# Side-chain swaps in a minibinder against a Knr4/Smi1-like protein

The target is a Knr4/Smi1-like domain-containing protein from Flavobacteriaceae.

Target sequence: MKKITLELQEKKVTLNEINSFEKEYGFKLINSYKSFLTENNGGVPIENIFWDGNIASGVSVFFPLKYGKNSLENTISYLHREDALPKTYFPFASTGGASIYAFSMKKENFGEVYIFNFDGSEPFKITNSFEEFIESLEIDE

Starting binder: SRRPLTFEDIEELFEEFEEEFGDRYGDEAFLPARFFIYEKLGGKKELSSEEMKALVEFMRYLEAQE

Folding the sequences together gives this model.
């Protein structure tokens, strides 16, 4: 998985802290995403455009674990309480607009990346994996 | 076309958000405030990386006031 650069990262978290978060929230995260979190705890990517040759979409912030007002915990709590995101999806990043990137946690499509637009449209699958999502991030030219 | 949002613009917009919603969201305010700001901008142009950094810095400022 290629390296990307996140500005304004929060304090680093350990694998033990990620494992505790999984236990508390009752789910299992994708291994490549857990590795990514230990190296990059939230922030604004320099490579801020998803581009796969067909779809272009902004990637403007990754949610940090534990630290920051934009933390994963705060994000999950808001989206689930408002019934905005199904509890079978895990939100990990957002566009510069109103859309959220999420992993499917469902058995049939576990780890597939979706974008949720919250405008009445169906969520849209953009990649088969987090690794593919990261490989498709480009600098906005 | 709008000029880029500054930290001070975000502070002003967040004050508007608080006037409308009060303390409804508490610690969960990042996303609803971000949705509010996006809608105030007409819902047409996404925040740039510089604007997102200003928003994240503003959230850190709020955290430090607690």
């Amino acid at each position: 998985m290629k390296k990307i650069t996140l500005e304004l990262q929060e304090k680093k978290v350990t694998l033990n802290e990620i494992n505790s978060f999984e236990k508390e929230y009752g789910f299992k995260l994708i291994n490549s995403y857990k590795s990514f979190l230990t190296e990059n705890n939230g922030g604004v990517p320099i490579e801020n455009i998803f581009w796969d040759g067909n779809i272009a979409s902004g990637v403007s912030v990754f949610f940090p674990l534990k630290y920051g007002k934009n933390s994963l915990e705060n994000t999950i709590s808001y989206l689930h309480r408002e019934d905005a995101l199904p509890k079978t999806y895990f939100p990990f990043a957002s566009t510069g607009g109103a859309s959220i990137y999420a992993f499917s946690m469902k058995k049939e499509n576990f780890g597939e990346v979706y974008i949720f637009n919250f405008d009445g449209s169906e969520p849209f699958k953009i990649t088969n994996s987090f690794e593919e999502f990261i490989e498709s991030l480009e600098i906005d030219e | 076309s709008r000029r880029p949002l500054t930290f001070e613009d975000i502070e002003e917009l967040f004050e508007e958000f608080e006037e409308e919603f009060g303390d409804r969201y508490g610690d969960e305010a990042f996303l609803p405030a971000r949705f509010f700001i996006y809608e105030k901008l007409g819902g047409k142009k996404e925040l740039s990386s510089e604007e997102m950094k200003a928003l994240v810095e503003f959230m850190r400022y709020l955290e430090a006031q607690e």

All structures and binding effects here were computed, and none was measured.

## Around the target's G96, K69 and Y78

Round 1 swapped binder L47→H, and the predicted outcome was a loss of affinity. Both loop residues lay against target G96 and made a backbone-to-backbone hydrogen bond with it. The contacts did not explain the loss, though a polar ring may suit this spot less than leucine.

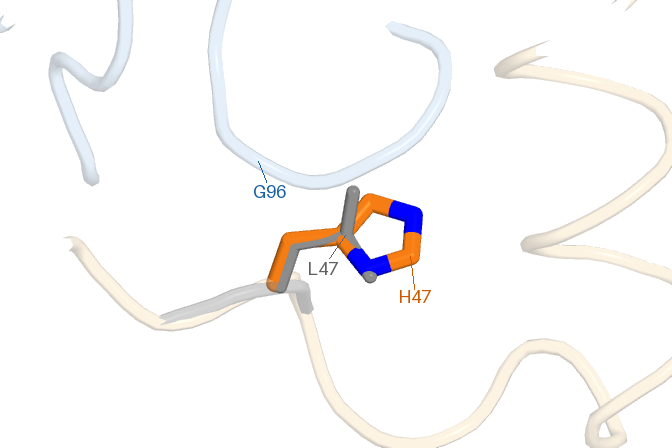
L47→H beside target G96, with the old side chain gray, the new one orange and target residues blue. Only one of the repeated predictions is pictured each time, with dashes for its possible hydrogen bonds; the discussion ignores those that don't recur across predictions.

Round 2's M59→Y variant was modelled as about equivalent to the running best, still the starting design, and was not kept. Either helix 3 side chain rested against target K69, whose long hydrocarbon stem can plausibly accommodate a chain or a ring.

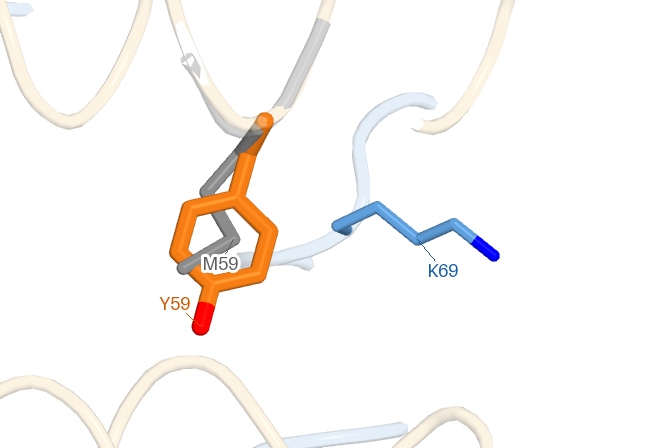
M59→Y beside target K69.

Round 3's variant, Y25→M with E28→G, was expected to bind less tightly than the running best. At binder loop position 25, methionine only grazed target Y78, where tyrosine had made firm contact. Glycine gave up E28's hydrogen bond to target S77, salt bridge to R81 and most of its packing. Either swap could have been responsible.

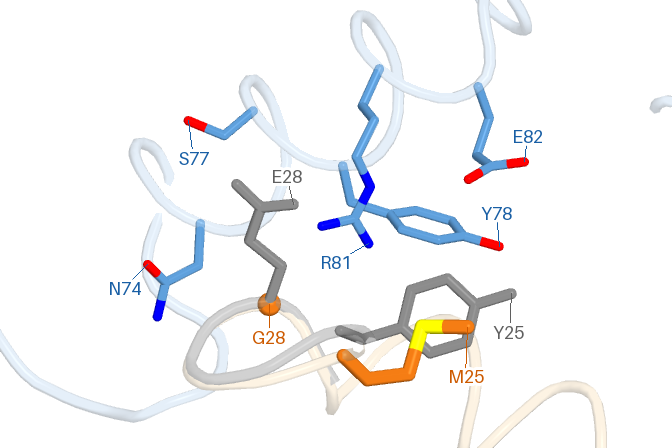
Y25→M and E28→G with target N74, S77, Y78, R81 and E82.

For round 4, L47→M with E63→V, the prediction was a large loss of affinity. M47 kept the backbone bond to target G96 but no longer nestled against it, while V63 in helix 3 still touched target K69. Binder L31 also lost target F63 and I100, suggesting a wider shift that neither swap alone could be blamed for.

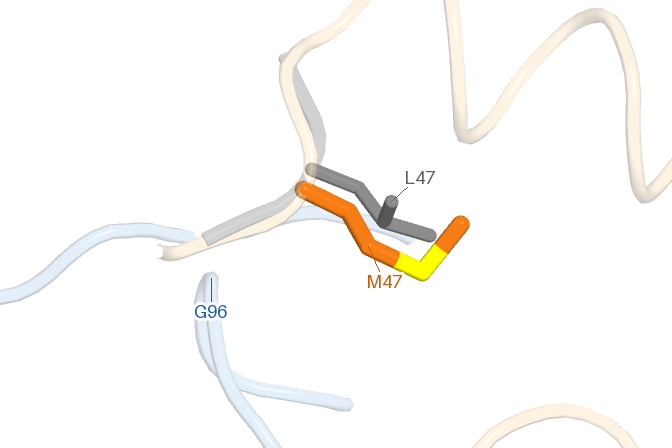
L47→M beside target G96.

## Helix 3 and the neighboring binder segments

Round 5's variant, P32→A with K53→M, was a far weaker predicted binder than the running best. A32 in helix 2 still touched target Y78. M53 in helix 3 retained target L8 and V44 but, being uncharged, lost the salt bridge to E7. Binder D27's bridge to target K69 also went, so the damage may have spread beyond the swapped positions.

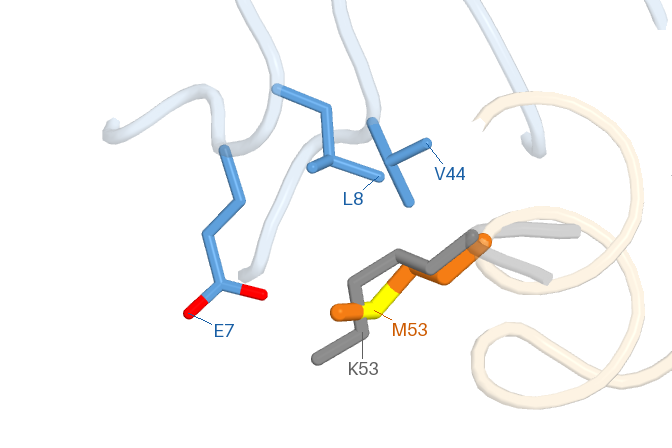
K53→M with target E7, L8 and V44.

Round 6 combined M52→F and K53→R, and the variant was expected to bind far less tightly. F52 in helix 3 kept target S60 and V61 but traded V44 for G96. R53 preserved the bridge to target E7 yet also left V44. Binder E63 ended up near the like-charged target E10, so the bulkier pair may have repositioned the helix.

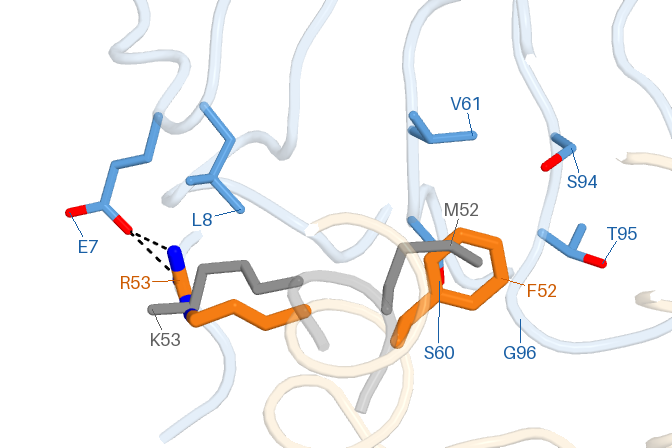
M52→F and K53→R with target E7, L8, S60, V61 and the S94–G96 stretch.

For round 7, L47→K, the computed outcome was a large loss of affinity. Leucine had lain against target G96, but the lysine variant could not be placed reliably on the target. Together with the histidine and methionine variants, this suggested a preference for leucine's branched, nonpolar shape.

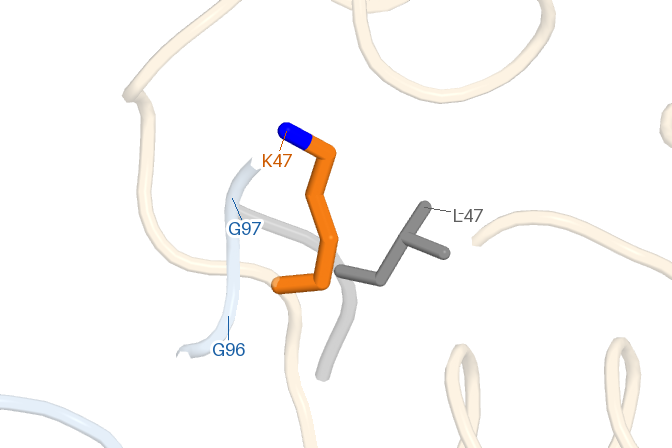
L47→K with target G96 and G97.

Round 8's F14→Y variant was a stronger predicted binder and became the running best. Neither residue in helix 1 touched the target consistently, so contacts offered no explanation. The added hydroxyl might have acted through the binder's own fold.

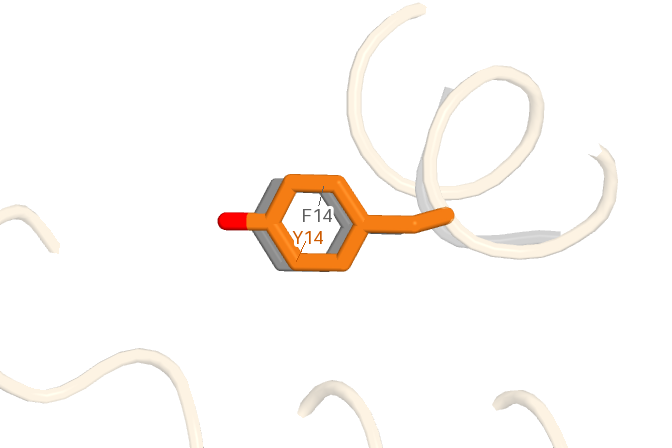
F14→Y, with no target residue near enough to draw.

Round 9's variant, Y38→F with M52→I, was expected to bind less tightly than the new running best. F38 in helix 2 kept contact with target G97 and added A98. The shorter, branched I52 held only target S60, losing V44 and V61. Reduced reach was a plausible cause, although the swaps were not separated.

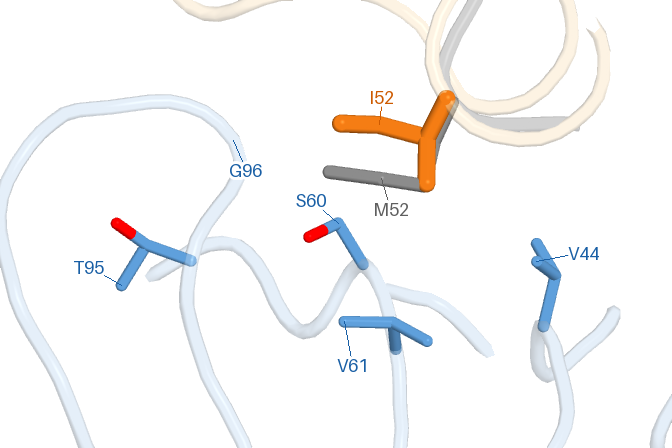
M52→I with target V44, S60, V61, T95 and G96.

For round 10, M59→D, the prediction was a large loss of affinity. Aspartate might seem a natural partner for target K69, but it made no lasting target contact, and binder D27 lost its own bridge to that lysine. Since tyrosine had been tolerated, position 59 probably needed reach and nonpolar surface more than an opposite charge.

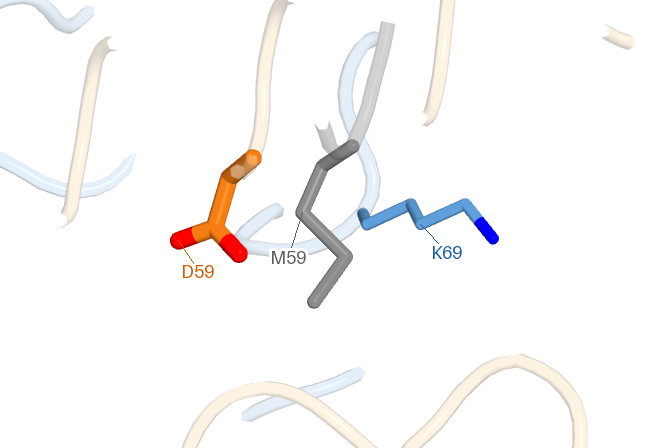
M59→D beside target K69.

## The target's S94 region, V44 patch and R81

Round 11's variant, P32→M with R34→K, was modelled as roughly equivalent to the running best and was not kept. M32 touched target Y78 as proline had. K34 in helix 2 reproduced arginine's hydrogen bonds to target S94 and the backbone of T95 and G97, though not its packing against G97. Either basic group could apparently serve as the donor.

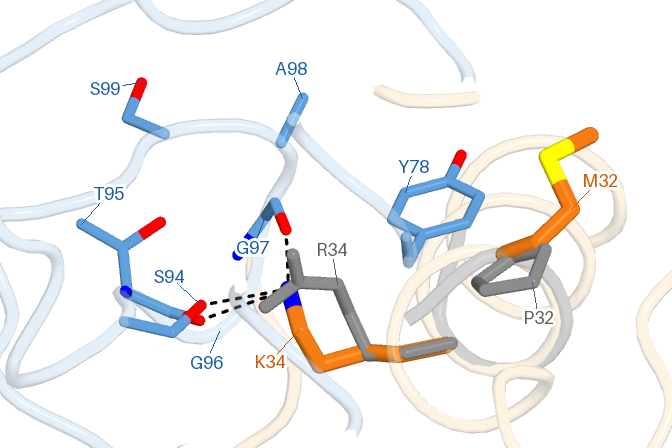
P32→M and R34→K with target Y78 and the S94–S99 stretch.

Round 12 paired M52→K with K53→R, and the variant was expected to bind far less tightly. The original pair had covered target V44, S60, V61, E7 and L8, but no dependable complex emerged for the new one. A charge beside the two valines could be costly, though R53 may have contributed too.

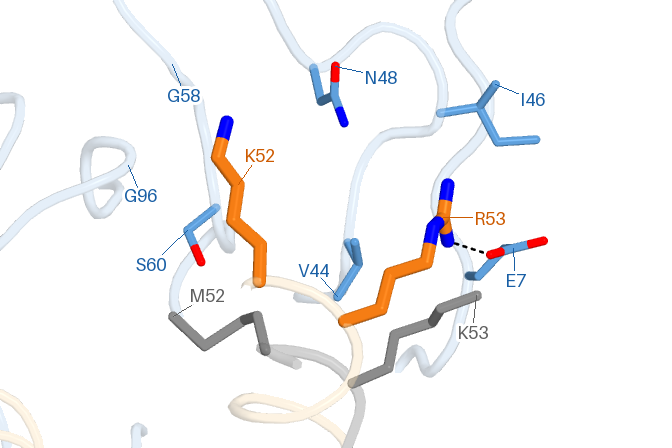
M52→K and K53→R with target E7, V44, I46, N48, G58, S60 and G96.

For round 13, M52→Y with V56→W, the predicted outcome was a large loss of affinity. M52 had met the target's V44 patch, and V56, a helical turn along, had met target L8. The variant had no trustworthy placement, perhaps because two large rings overcrowded this face of helix 3.

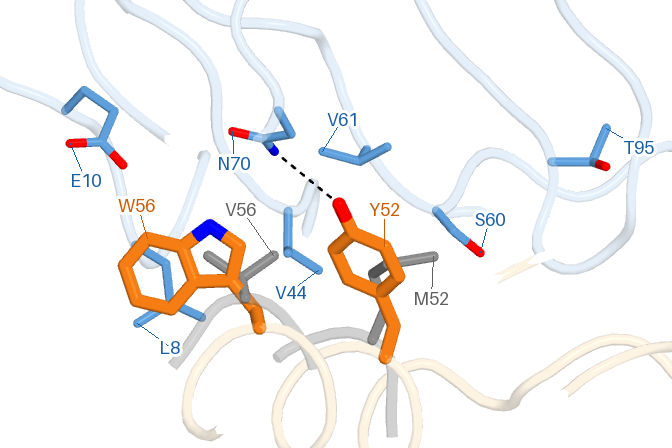
M52→Y and V56→W with target L8, E10, V44, S60, V61, N70 and T95.

Round 14's R24→N variant had about the same predicted affinity as the running best and was not kept. The loop arginine had no persistent target contact in that design. N24 showed a backbone hydrogen bond to target R81, which brought no evident benefit.

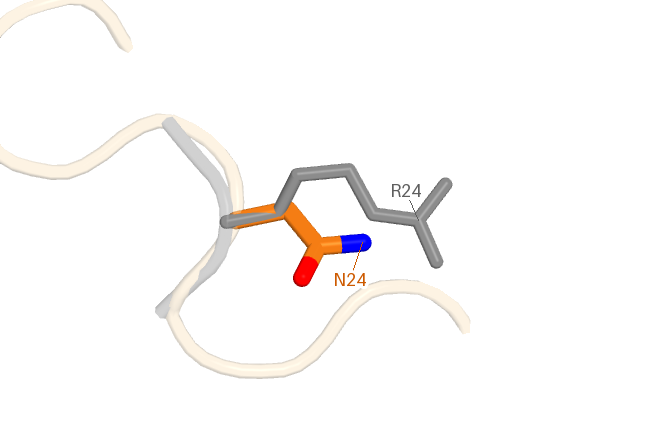
R24→N, with no target residue near enough to draw.

Round 15's variant, R34→K with V56→I, was expected to bind more tightly and became the running best. K34 again kept the hydrogen bonds to target S94, T95 and G97, while I56 met target L8 with one more carbon than valine. That may have improved the fit, but neither swap was tried alone. Binder L31 lost target I100 here too, so that contact appeared dispensable.

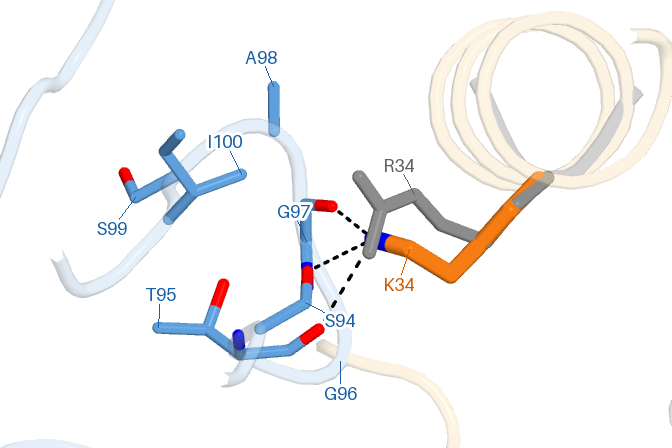
R34→K with the target's S94–I100 stretch.

For round 16, E28→W, the prediction was essentially no change in affinity, and the swap was not kept. Tryptophan gave up the hydrogen bond to target S77 and the salt bridge to R81, but lay across both residues as well as N74 and Y78. Its broad surface seemingly compensated for the polar bonds, which glycine in round 3 could not have done.

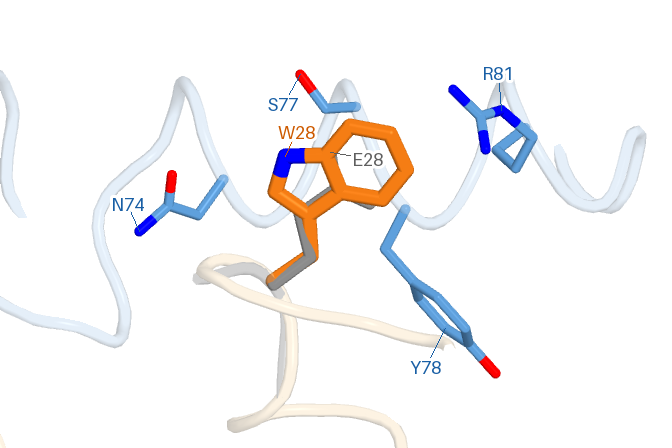
E28→W with target N74, S77, Y78 and R81.

## The interface as a whole

The best design came from round 15 and carried F14→Y, R34→K and V56→I. Its predicted binding was far better than the starting design's, with a confidently modelled interface.

Final binder: SRRPLTFEDIEELYEEFEEEFGDRYGDEAFLPAKFFIYEKLGGKKELSSEEMKALIEFMRYLEAQE

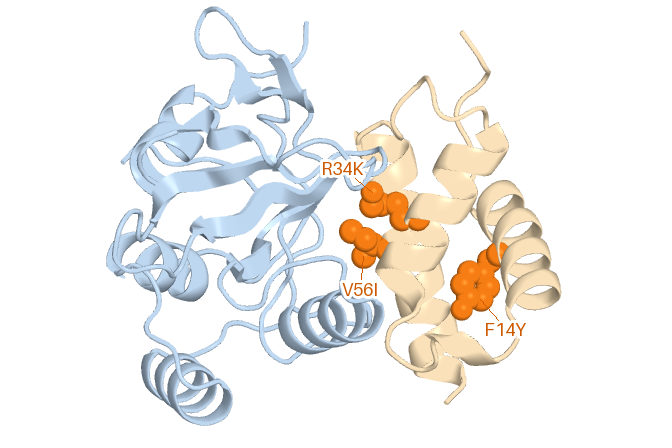
The final complex, with the target pale blue, the binder pale orange and the changed side chains as orange spheres.

The predictions favored leucine at binder 47 against target G96, and lysine or arginine at 34 donating hydrogen bonds around target S94. On helix 3, they favored flexible M52 over target V44, S60 and V61, K53 bridging to E7, and a modest aliphatic residue at 56 against L8, though this evidence came from paired swaps. Position 59 accepted methionine or tyrosine against target K69.

Along the target's Y78 helix, the models favored keeping binder Y25 and a side chain with reach at 28, either glutamate or tryptophan. Away from the interface, they preferred tyrosine at 14. Binder D27, L31 and R60 also carried interface contacts but were never varied.

The predictions argued against histidine or lysine at 47 and aspartate at 59. Less certainly, they disfavored glycine at 28, replacing M52 or K53, and crowding 52 and 56 with large rings.